# Meeting a Basic Helix: A Minibinder on a Chromate Resistance Protein

The target was a chromate resistance protein from a Chloroflexota bacterium, possibly one domain of it. The site poses a mixed chemical problem. Along one exposed helix, positively charged arginines and a lysine sit beside a tryptophan and a leucine, while nearby loops add more basic side chains and another greasy patch. A binder must answer charge with charge and still bury enough nonpolar surface to hold on. The structures and the verdicts on binding below are all computed predictions, and no experiment stands behind them.

Target sequence: MRWVTLEDVANTRMISGWLIKRFIDPEATFAFVPKGTDPATIEGNAFHVDGAGLSPKEGPLSRTYQVILDEYHLLEKNPPAFRELIDIYAAGSKNWLRFRNEPAIPLRELLPPDAPPESGGLVTALLGIRLTTTDDQERLRLAATVFDLLYNALRIRAERAANERSVPR

The first binder was a helical minibinder of 86 residues.

Starting design: SNEEALKAFDEFLDSPEFKAASGNEESAAYQLLLFLESAAAAFAKKGKSKEEQETLDLIVALNDAVGSNGNIVPQVIELFKEIASQ

In silico complex, binder last:
């Protein structure tokens, strides 16, 4: 199906695009509209567009990827490795504006003390995507690859660990 | 006090740094985040835990919502005025 969001893709739409393509609609195609586009004129499934689709409806304190998680019950439907990935992303993104705007501050000083070890690498890669290209299709494609590889590693390692515990020796 | 927080916020909104940033959502959000961090610390120092937590929640919203169809900066400005008016 056609999925529509705003131009100039950043972190929230990178993870949202991955959630849509991987878990909701494998046949998803993405389109981008300018900021200020009238939501009523959008043809397709909107996300992260105020007043339309899968977007925060309860004010600025709601987050689009959280709306997607809740509407499609993704935390309930997927293995624990999925929640682990969401937690990695959430911890890494807490100080995104400072990370982006203050390059002299070491990243370890911007992360929560209890952040997962993968969090710094993930958000650095997402920044790298945004700094390397302005093409929103490319941003979503690259971000989906990063999220897929990280999630696949977390999931496959957890499956292998569970199989080793269940095999008699 | 809350009256001091509102005065400091009005001074921030009139500051050269914020005015220079106000034409760009990301730049304005970054300046607003710096103010909100200082405001949260001031609330914490005065034992205003509710106001502190509400201000920290606005910081999270700024980091997450920049680039939405609605400009997040005016919404956070109004929400902070409500926090400081309690």

In the starting model, the binder's helix 3 lay against the target helix that carries K94 to N101. Binder E26 formed salt bridges with target R100 and R130, binder E37 did so with target R98, and binder Y30 and L33 packed on target L97 and R98. Binder helix 4 brought N63 to the backbone of the same target helix and D64 to target T12 and R63. The loop after it approached target L6, H48 and D50, and helix 5 rested on target P60. Each step below was compared with the running best at that point.

## Step 1: A29→W with D64→Q

This step made two substitutions in the starting design, A29→W and D64→Q. With both in place, the complex was predicted to be much less stable, so the starting design remained the running best. A29, on helix 3, had only grazed target L97. D64, on helix 4, had formed a salt bridge with target R63 and a backbone hydrogen bond to target T12. Neither new side chain could be placed reliably, so there were no new contacts to interpret. Tryptophan's bulk may have been hard to fit where alanine had been, but the pair alone could not show which substitution did the harm.

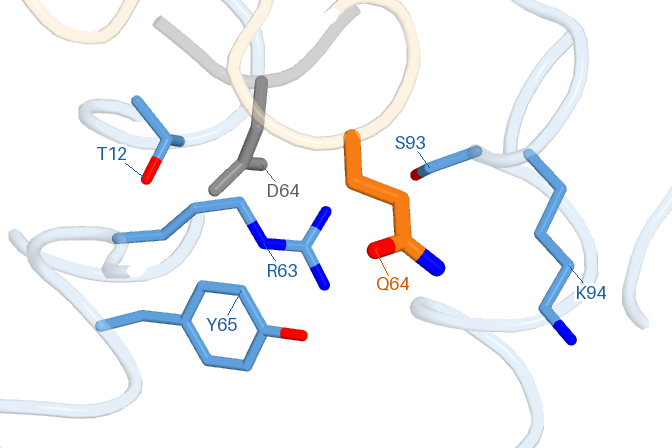
Close-up of D64→Q, with the old side chain in gray, the new one in orange and the target's T12, R63, Y65, S93 and K94 in blue. These views use one predicted model apiece and draw its polar contacts as dashes; a bond that most other predictions lack is treated as absent in the text.

## Step 2: E26→M

Here a single substitution, E26→M, was made on helix 3 of the starting design. Summed up in a word, its predicted effect was "worse", and it was not kept. The glutamate had packed on target R100 and formed salt bridges with both R100 and R130. Methionine still packed on R100 but lost both salt bridges. Elsewhere, binder L62 gained packing on target L97 while Y30 lost its contact with R98. The likely reason is charge: methionine can cover an arginine but cannot neutralize it.

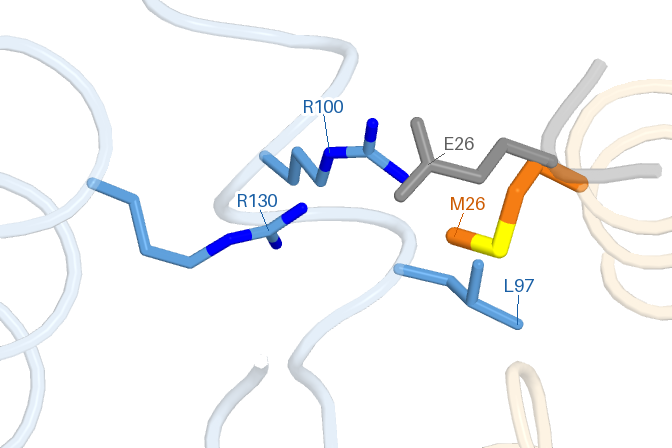
Close-up of E26→M beside target residues L97, R100 and R130.

## Step 3: N63→S with N69→Y

This step changed N63→S on helix 4 and N69→Y in the following loop, again in the starting design. This variant was predicted to bind the target much worse, and the running best did not change. N63 had hydrogen-bonded through its side chain to the backbone of target K94, W96 and L97, and had packed on N95 and L97. N69 had packed on target L6 and D50. Neither replacement settled into a trustworthy position. Serine is shorter than asparagine and lacks its amide, which may have cost the backbone contacts, but the tyrosine could equally have been responsible.

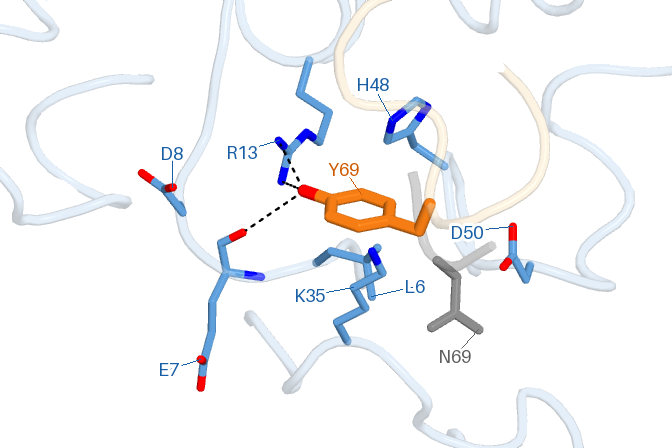
Close-up of N69→Y beside target residues L6, E7, D8, R13, K35, H48 and D50.

## Step 4: D64→E

The substitution D64→E lengthened an acidic side chain on helix 4 of the starting design. The resulting complex was predicted to be less stable, and aspartate stayed. Glutamate kept both the packing and the salt bridge with target R63. What disappeared was residue 64's backbone hydrogen bond to target T12. That was the only recorded change in contacts, and it may not be the whole cause. Keeping the charge pair, at any rate, was not enough to preserve the predicted binding.

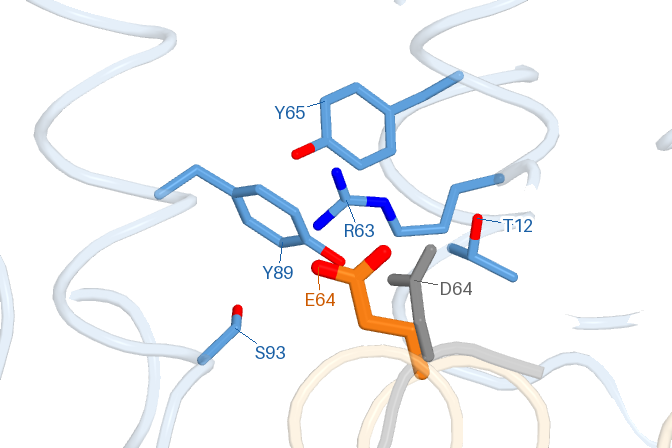
Close-up of D64→E beside target residues T12, R63, Y65, Y89 and S93.

## Step 5: N63→Q with G67→Q

Two glutamines entered the starting design together, through N63→Q on helix 4 and G67→Q in the loop after it. In a word, the pair was predicted to be "worse", and neither was carried forward. Q63 kept every contact of the asparagine, including the hydrogen bonds to the backbone of target K94, W96 and L97. Q67 gained a hydrogen bond to target R13, where glycine had made only slight contacts, and the backbone of binder S68 gained one to K35. Against this, D64 lost its backbone hydrogen bond to T12. On balance the contacts do not explain the decline, and the two substitutions cannot be judged separately.

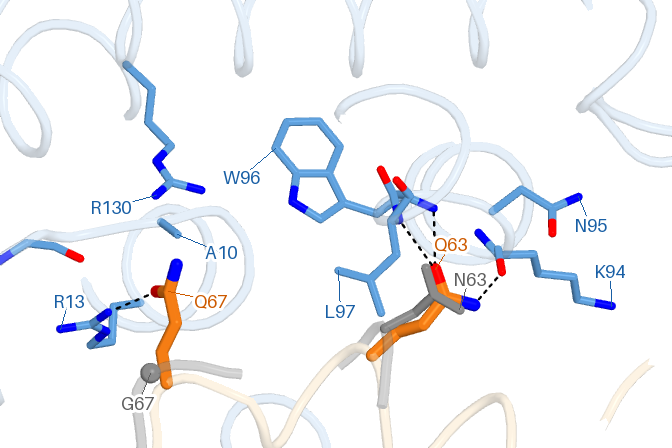
Close-up of N63→Q and G67→Q beside target residues D8, A10, R13, K94, N95, W96, L97 and R130.

## Step 6: L79→M

The substitution L79→M was made on helix 5 of the starting design. The variant was predicted to bind no differently, and leucine was retained. L79 had packed on target P60, and methionine packed there too, while also reaching target L61. Both side chains are nonpolar and similar in size, which probably explains why the exchange made so little difference.

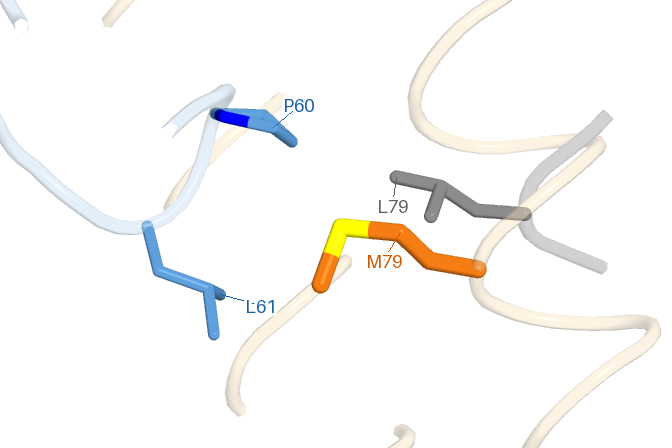
Close-up of L79→M beside target residues P60 and L61.

## Step 7: E26→D

This step returned to helix 3 of the starting design with E26→D, which kept the negative charge on a shorter side chain. The complex was predicted to be less stable, so glutamate stayed. Aspartate held the salt bridge with target R100 but lost the one with R130, along with the packing on R100. The backbone hydrogen bond from binder D64 to target T12 also vanished. Aspartate is one carbon shorter, so reach may have been the problem: the charge was right, but it no longer served both arginines.

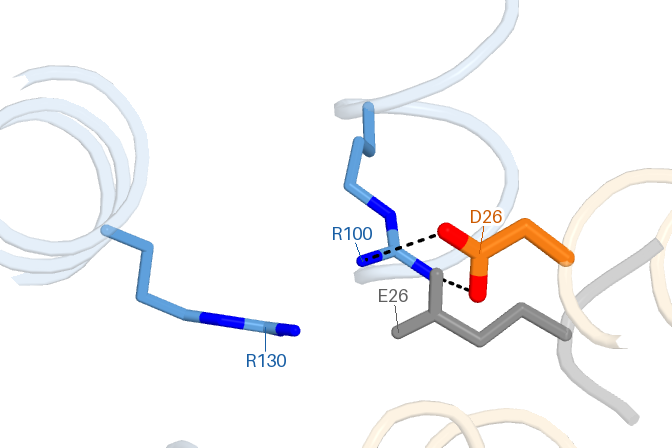
Close-up of E26→D beside target residues R100 and R130.

## Step 8: D64→Q

The substitution D64→Q was now made alone in the starting design. In a word, its predicted effect was "better", and the variant became the running best. The salt bridge with target R63 and the backbone hydrogen bond to T12 were both gone. In their place, Q64 packed on target S93. Elsewhere, binder L62 gained packing on L97 and the backbone of G70 gained a hydrogen bond to K35, while Y30 and L33 lost their contacts with R98. A neutral polar side chain may simply suit the surroundings of S93 better than an acid does. Neither of the lost contacts, it seems, was essential.

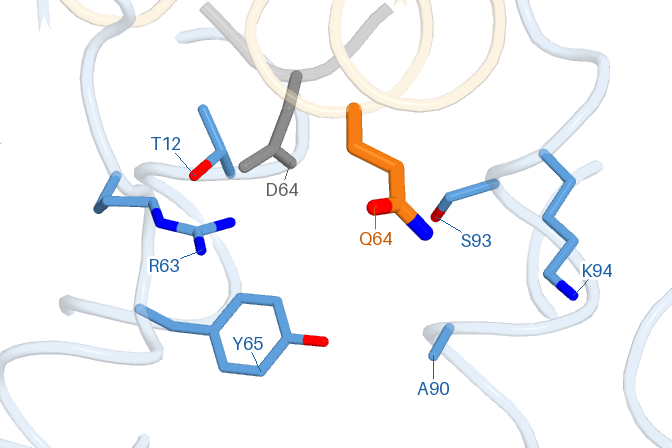
Close-up of D64→Q beside target residues T12, R63, Y65, A90, S93 and K94.

## Step 9: E26→I with Q64→E

From the new running best, this step made E26→I on helix 3 and Q64→E on helix 4. The double variant was predicted to bind much worse, and both substitutions were dropped. E26 had by now added a hydrogen bond to target W96 to its salt bridges with R100 and R130. Isoleucine kept only the packing on R100. E64 packed on target R63 and hydrogen-bonded to S93. Losing the charge at position 26 is a plausible cause, though this step could not separate it from the change at 64.

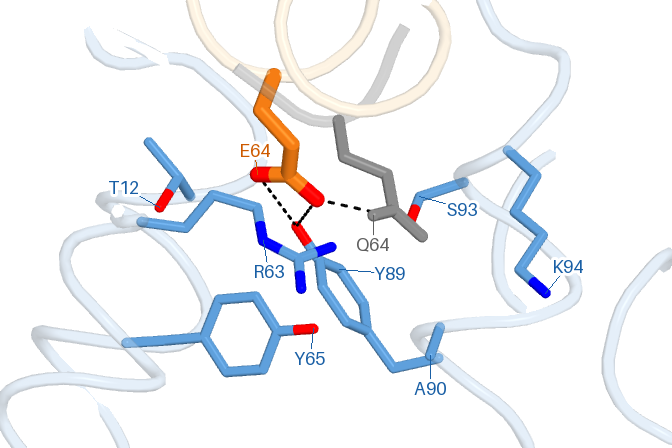
Close-up of Q64→E beside target residues T12, R63, Y65, Y89, A90, S93 and K94.

## Step 10: E37→Y

The substitution E37→Y was made on helix 3 of the running best. The complex was predicted to be much less stable, and glutamate was kept. E37 had formed a salt bridge with target R98. Tyrosine packed on R98 instead and hydrogen-bonded to target N95, but three contacts from the binder's loop were lost: the backbone hydrogen bonds of G67 to R13 and G70 to K35, and N71's hydrogen bond to D50. An aromatic ring can lie against an arginine, yet it carries no negative charge to balance it, which probably weighed most.

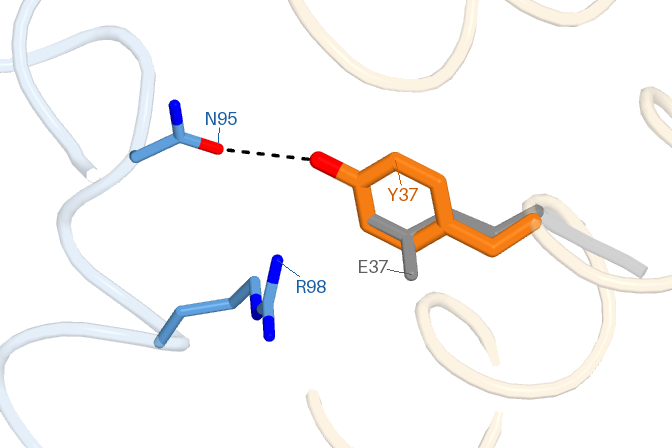
Close-up of E37→Y beside target residues N95 and R98.

## Step 11: L34→F

Next, L34→F was tried on helix 3 of the running best. In a word, it was predicted to be "worse", and leucine stayed. Both side chains made only marginal contact with target R98 and E102, so the contacts do not account for the loss. Phenylalanine's larger ring may have fitted poorly at this edge, but that is only a guess.

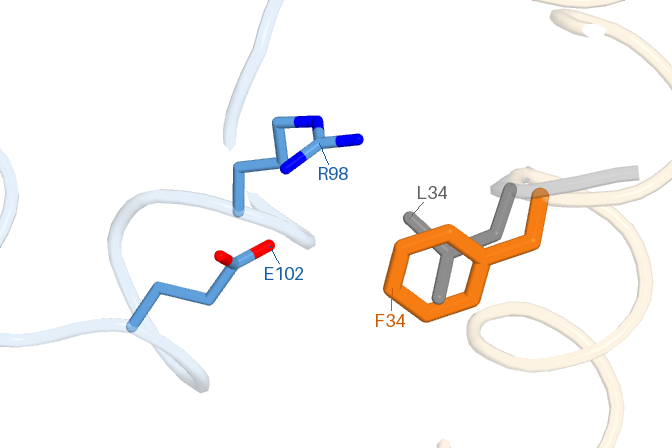
Close-up of L34→F beside target residues R98 and E102.

## Step 12: E26→I

This step made E26→I alone in the running best. The variant was predicted to bind the target much worse, and glutamate remained. Isoleucine again packed on target R100 without the salt bridges to R100 and R130 or the hydrogen bond to W96. Binder V66 gained packing on W96, but Y30 lost L97, and the backbone hydrogen bonds of G67 to R13 and G70 to K35 disappeared. Lost charge is again the likely reason. This substitution was enough by itself for a large predicted loss, without any change at 64.

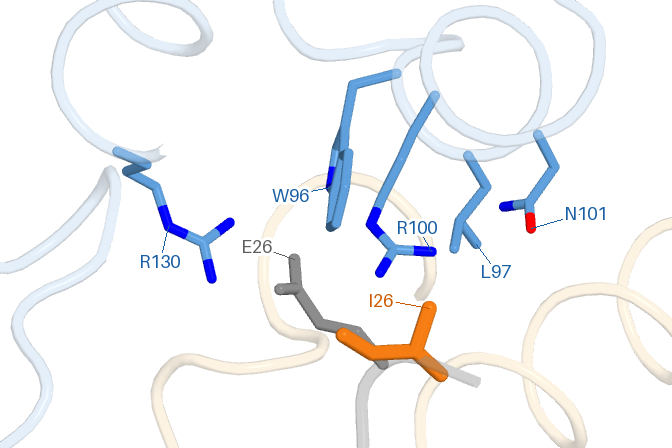
Close-up of E26→I beside target residues W96, L97, R100, N101 and R130.

## Step 13: Y30→V

The substitution Y30→V was made on helix 3 of the running best. With valine there, the complex was predicted to be much less stable, and tyrosine was kept. Y30 had packed on target L97, N101 and E102 and hydrogen-bonded to E102. Valine could not be placed with any confidence. It is smaller than tyrosine and has neither ring nor hydroxyl, so it probably could not replace both the packing and the hydrogen bond.

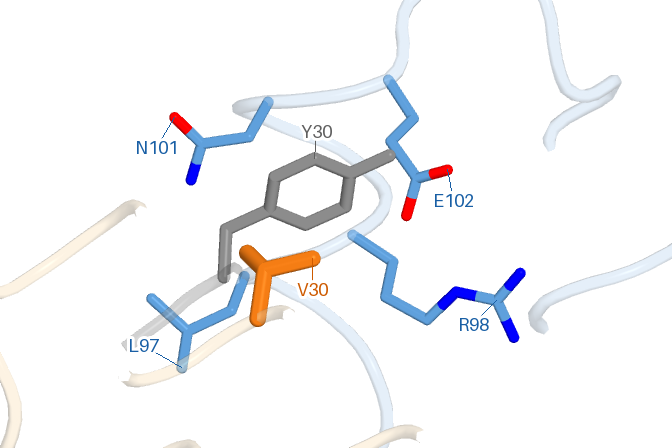
Close-up of Y30→V beside target residues L97, R98, N101 and E102.

## Step 14: I72→E with Q75→K

Two substitutions were made together on helix 5 of the running best, I72→E and Q75→K. In a word, the pair was predicted to be "better", and both were carried forward in a new running best. I72 had scarcely met target L61, whereas E72 packed on it. Q75 had packed on P60 and L61, whereas K75 only brushed L61. Binder N69 gained packing on H48, and V66 lost its contact with L97. These mixed changes do not clearly explain the gain. Charged side chains may be well tolerated at this lightly packed edge, but the credit cannot be divided between the two.

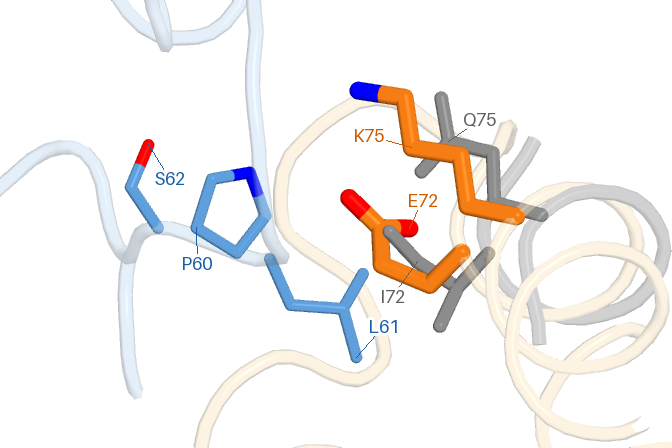
Close-up of I72→E and Q75→K beside target residues P60, L61 and S62.

## Step 15: A29→W

The substitution A29→W was made alone on helix 3 of the running best. This variant was predicted to bind much worse, and alanine stayed. A29 now packed on target L97, and tryptophan again found no dependable position. Size is the simplest explanation: a large ring system probably does not fit where a methyl group does. This substitution was sufficient for a large predicted loss without any other change.

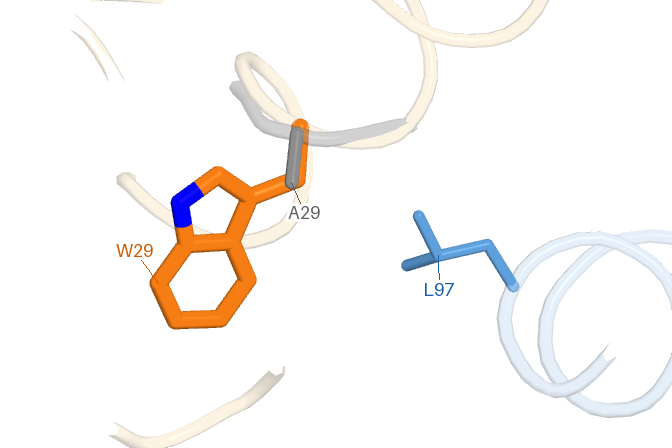
Close-up of A29→W beside target residue L97.

## Step 16: S68→D with N69→D

Two aspartates were placed in the loop after helix 4 of the running best, through S68→D and N69→D. The complex was predicted to be much less stable, and neither was kept. D68 gained a salt bridge with target R13, hydrogen bonds to T12 and to the backbone of N11 and T12, and packing on A10, T12 and H48. D69 gave up its packing on H48 for a backbone hydrogen bond to K35. The binder's whole pose shifted, however, and E26 lost its hydrogen bond to W96, G67 its backbone hydrogen bond to R13, and E72 its packing on L61. The new local contacts may have come at the expense of the wider fit.

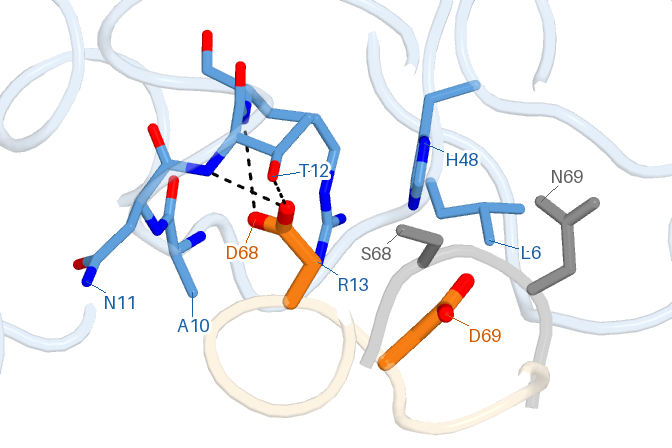
Close-up of S68→D and N69→D, with the old binder laid onto the new pose, beside target residues L6, A10, N11, T12, R13 and H48.

## Step 17: S68→D

Finally, S68→D was made alone in the running best. In a word, it was predicted to be "worse", and serine stayed. D68 formed a salt bridge with target R13, hydrogen-bonded to the backbone of A10 and packed on A10, T12, R13 and H48. Q64 also gained a hydrogen bond to S93, and V66 regained L97. Only N69's packing on H48 was lost. The contacts do not explain this result, which shows that an added salt bridge need not improve the prediction.

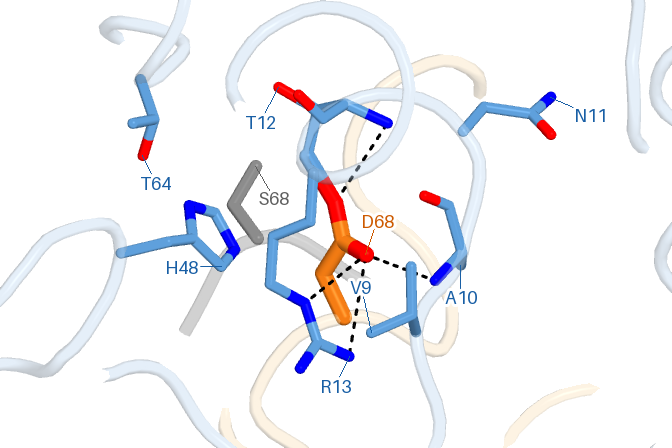
Close-up of S68→D beside target residues V9, A10, N11, T12, R13, H48 and T64.

## The resulting design

The overall best was the running best from step 14: the starting design with D64→Q, I72→E and Q75→K. It was predicted to bind far better than the starting design.

Final design: SNEEALKAFDEFLDSPEFKAASGNEESAAYQLLLFLESAAAAFAKKGKSKEEQETLDLIVALNQAVGSNGNEVPKVIELFKEIASQ

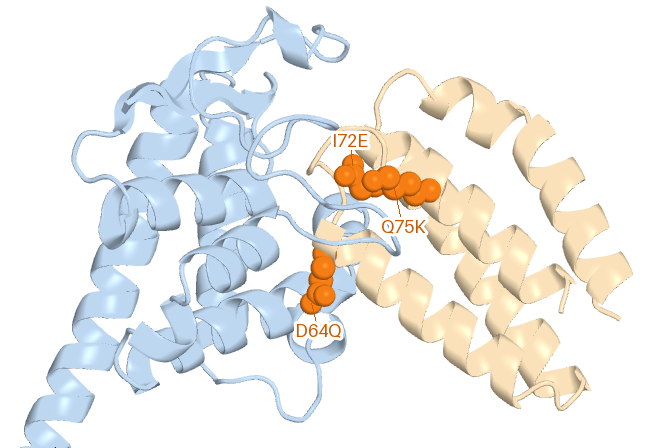
The whole final complex, with the target in pale blue, the binder in pale orange and the side chains that differ from the start shown as orange spheres.

## What this target wants from a binder

The predictions favor a binder that meets the target's basic helix with well-placed acids. Position 26 wants glutamate, which pairs with target R100 and R130. Aspartate, methionine and isoleucine all fared worse there, so both charge and length seem to matter. Position 37 also favors glutamate, facing target R98, over tyrosine.

Between those acids, the predictions favor a close nonpolar fit around target L97. Position 30 wants tyrosine, which combines packing with a hydrogen bond to E102, and valine was a poor substitute. Position 29 should stay small, since tryptophan was strongly disfavored. Position 34 favors leucine over phenylalanine.

On helix 4, asparagine at 63 reaches the target's backbone. Serine and glutamine there came only in losing pairs, so its exact requirement remains open. Position 64 favors neutral glutamine near S93 over aspartate, and glutamate did worse than aspartate in the starting design.

More negative charge is not always better. In the loop, serine at 68 was preferred to aspartate despite the latter's salt bridge with R13. Changes at 67 and 69 were tried only in combination, so glycine and asparagine are the cautious choices there. On helix 5, near target P60 and L61, glutamate at 72 with lysine at 75 is favored as a pair, while leucine and methionine appear interchangeable at 79.

The predictions therefore advise against removing the acids that face R98, R100 and R130, forcing bulk against L97, or judging a substitution by its count of new contacts alone.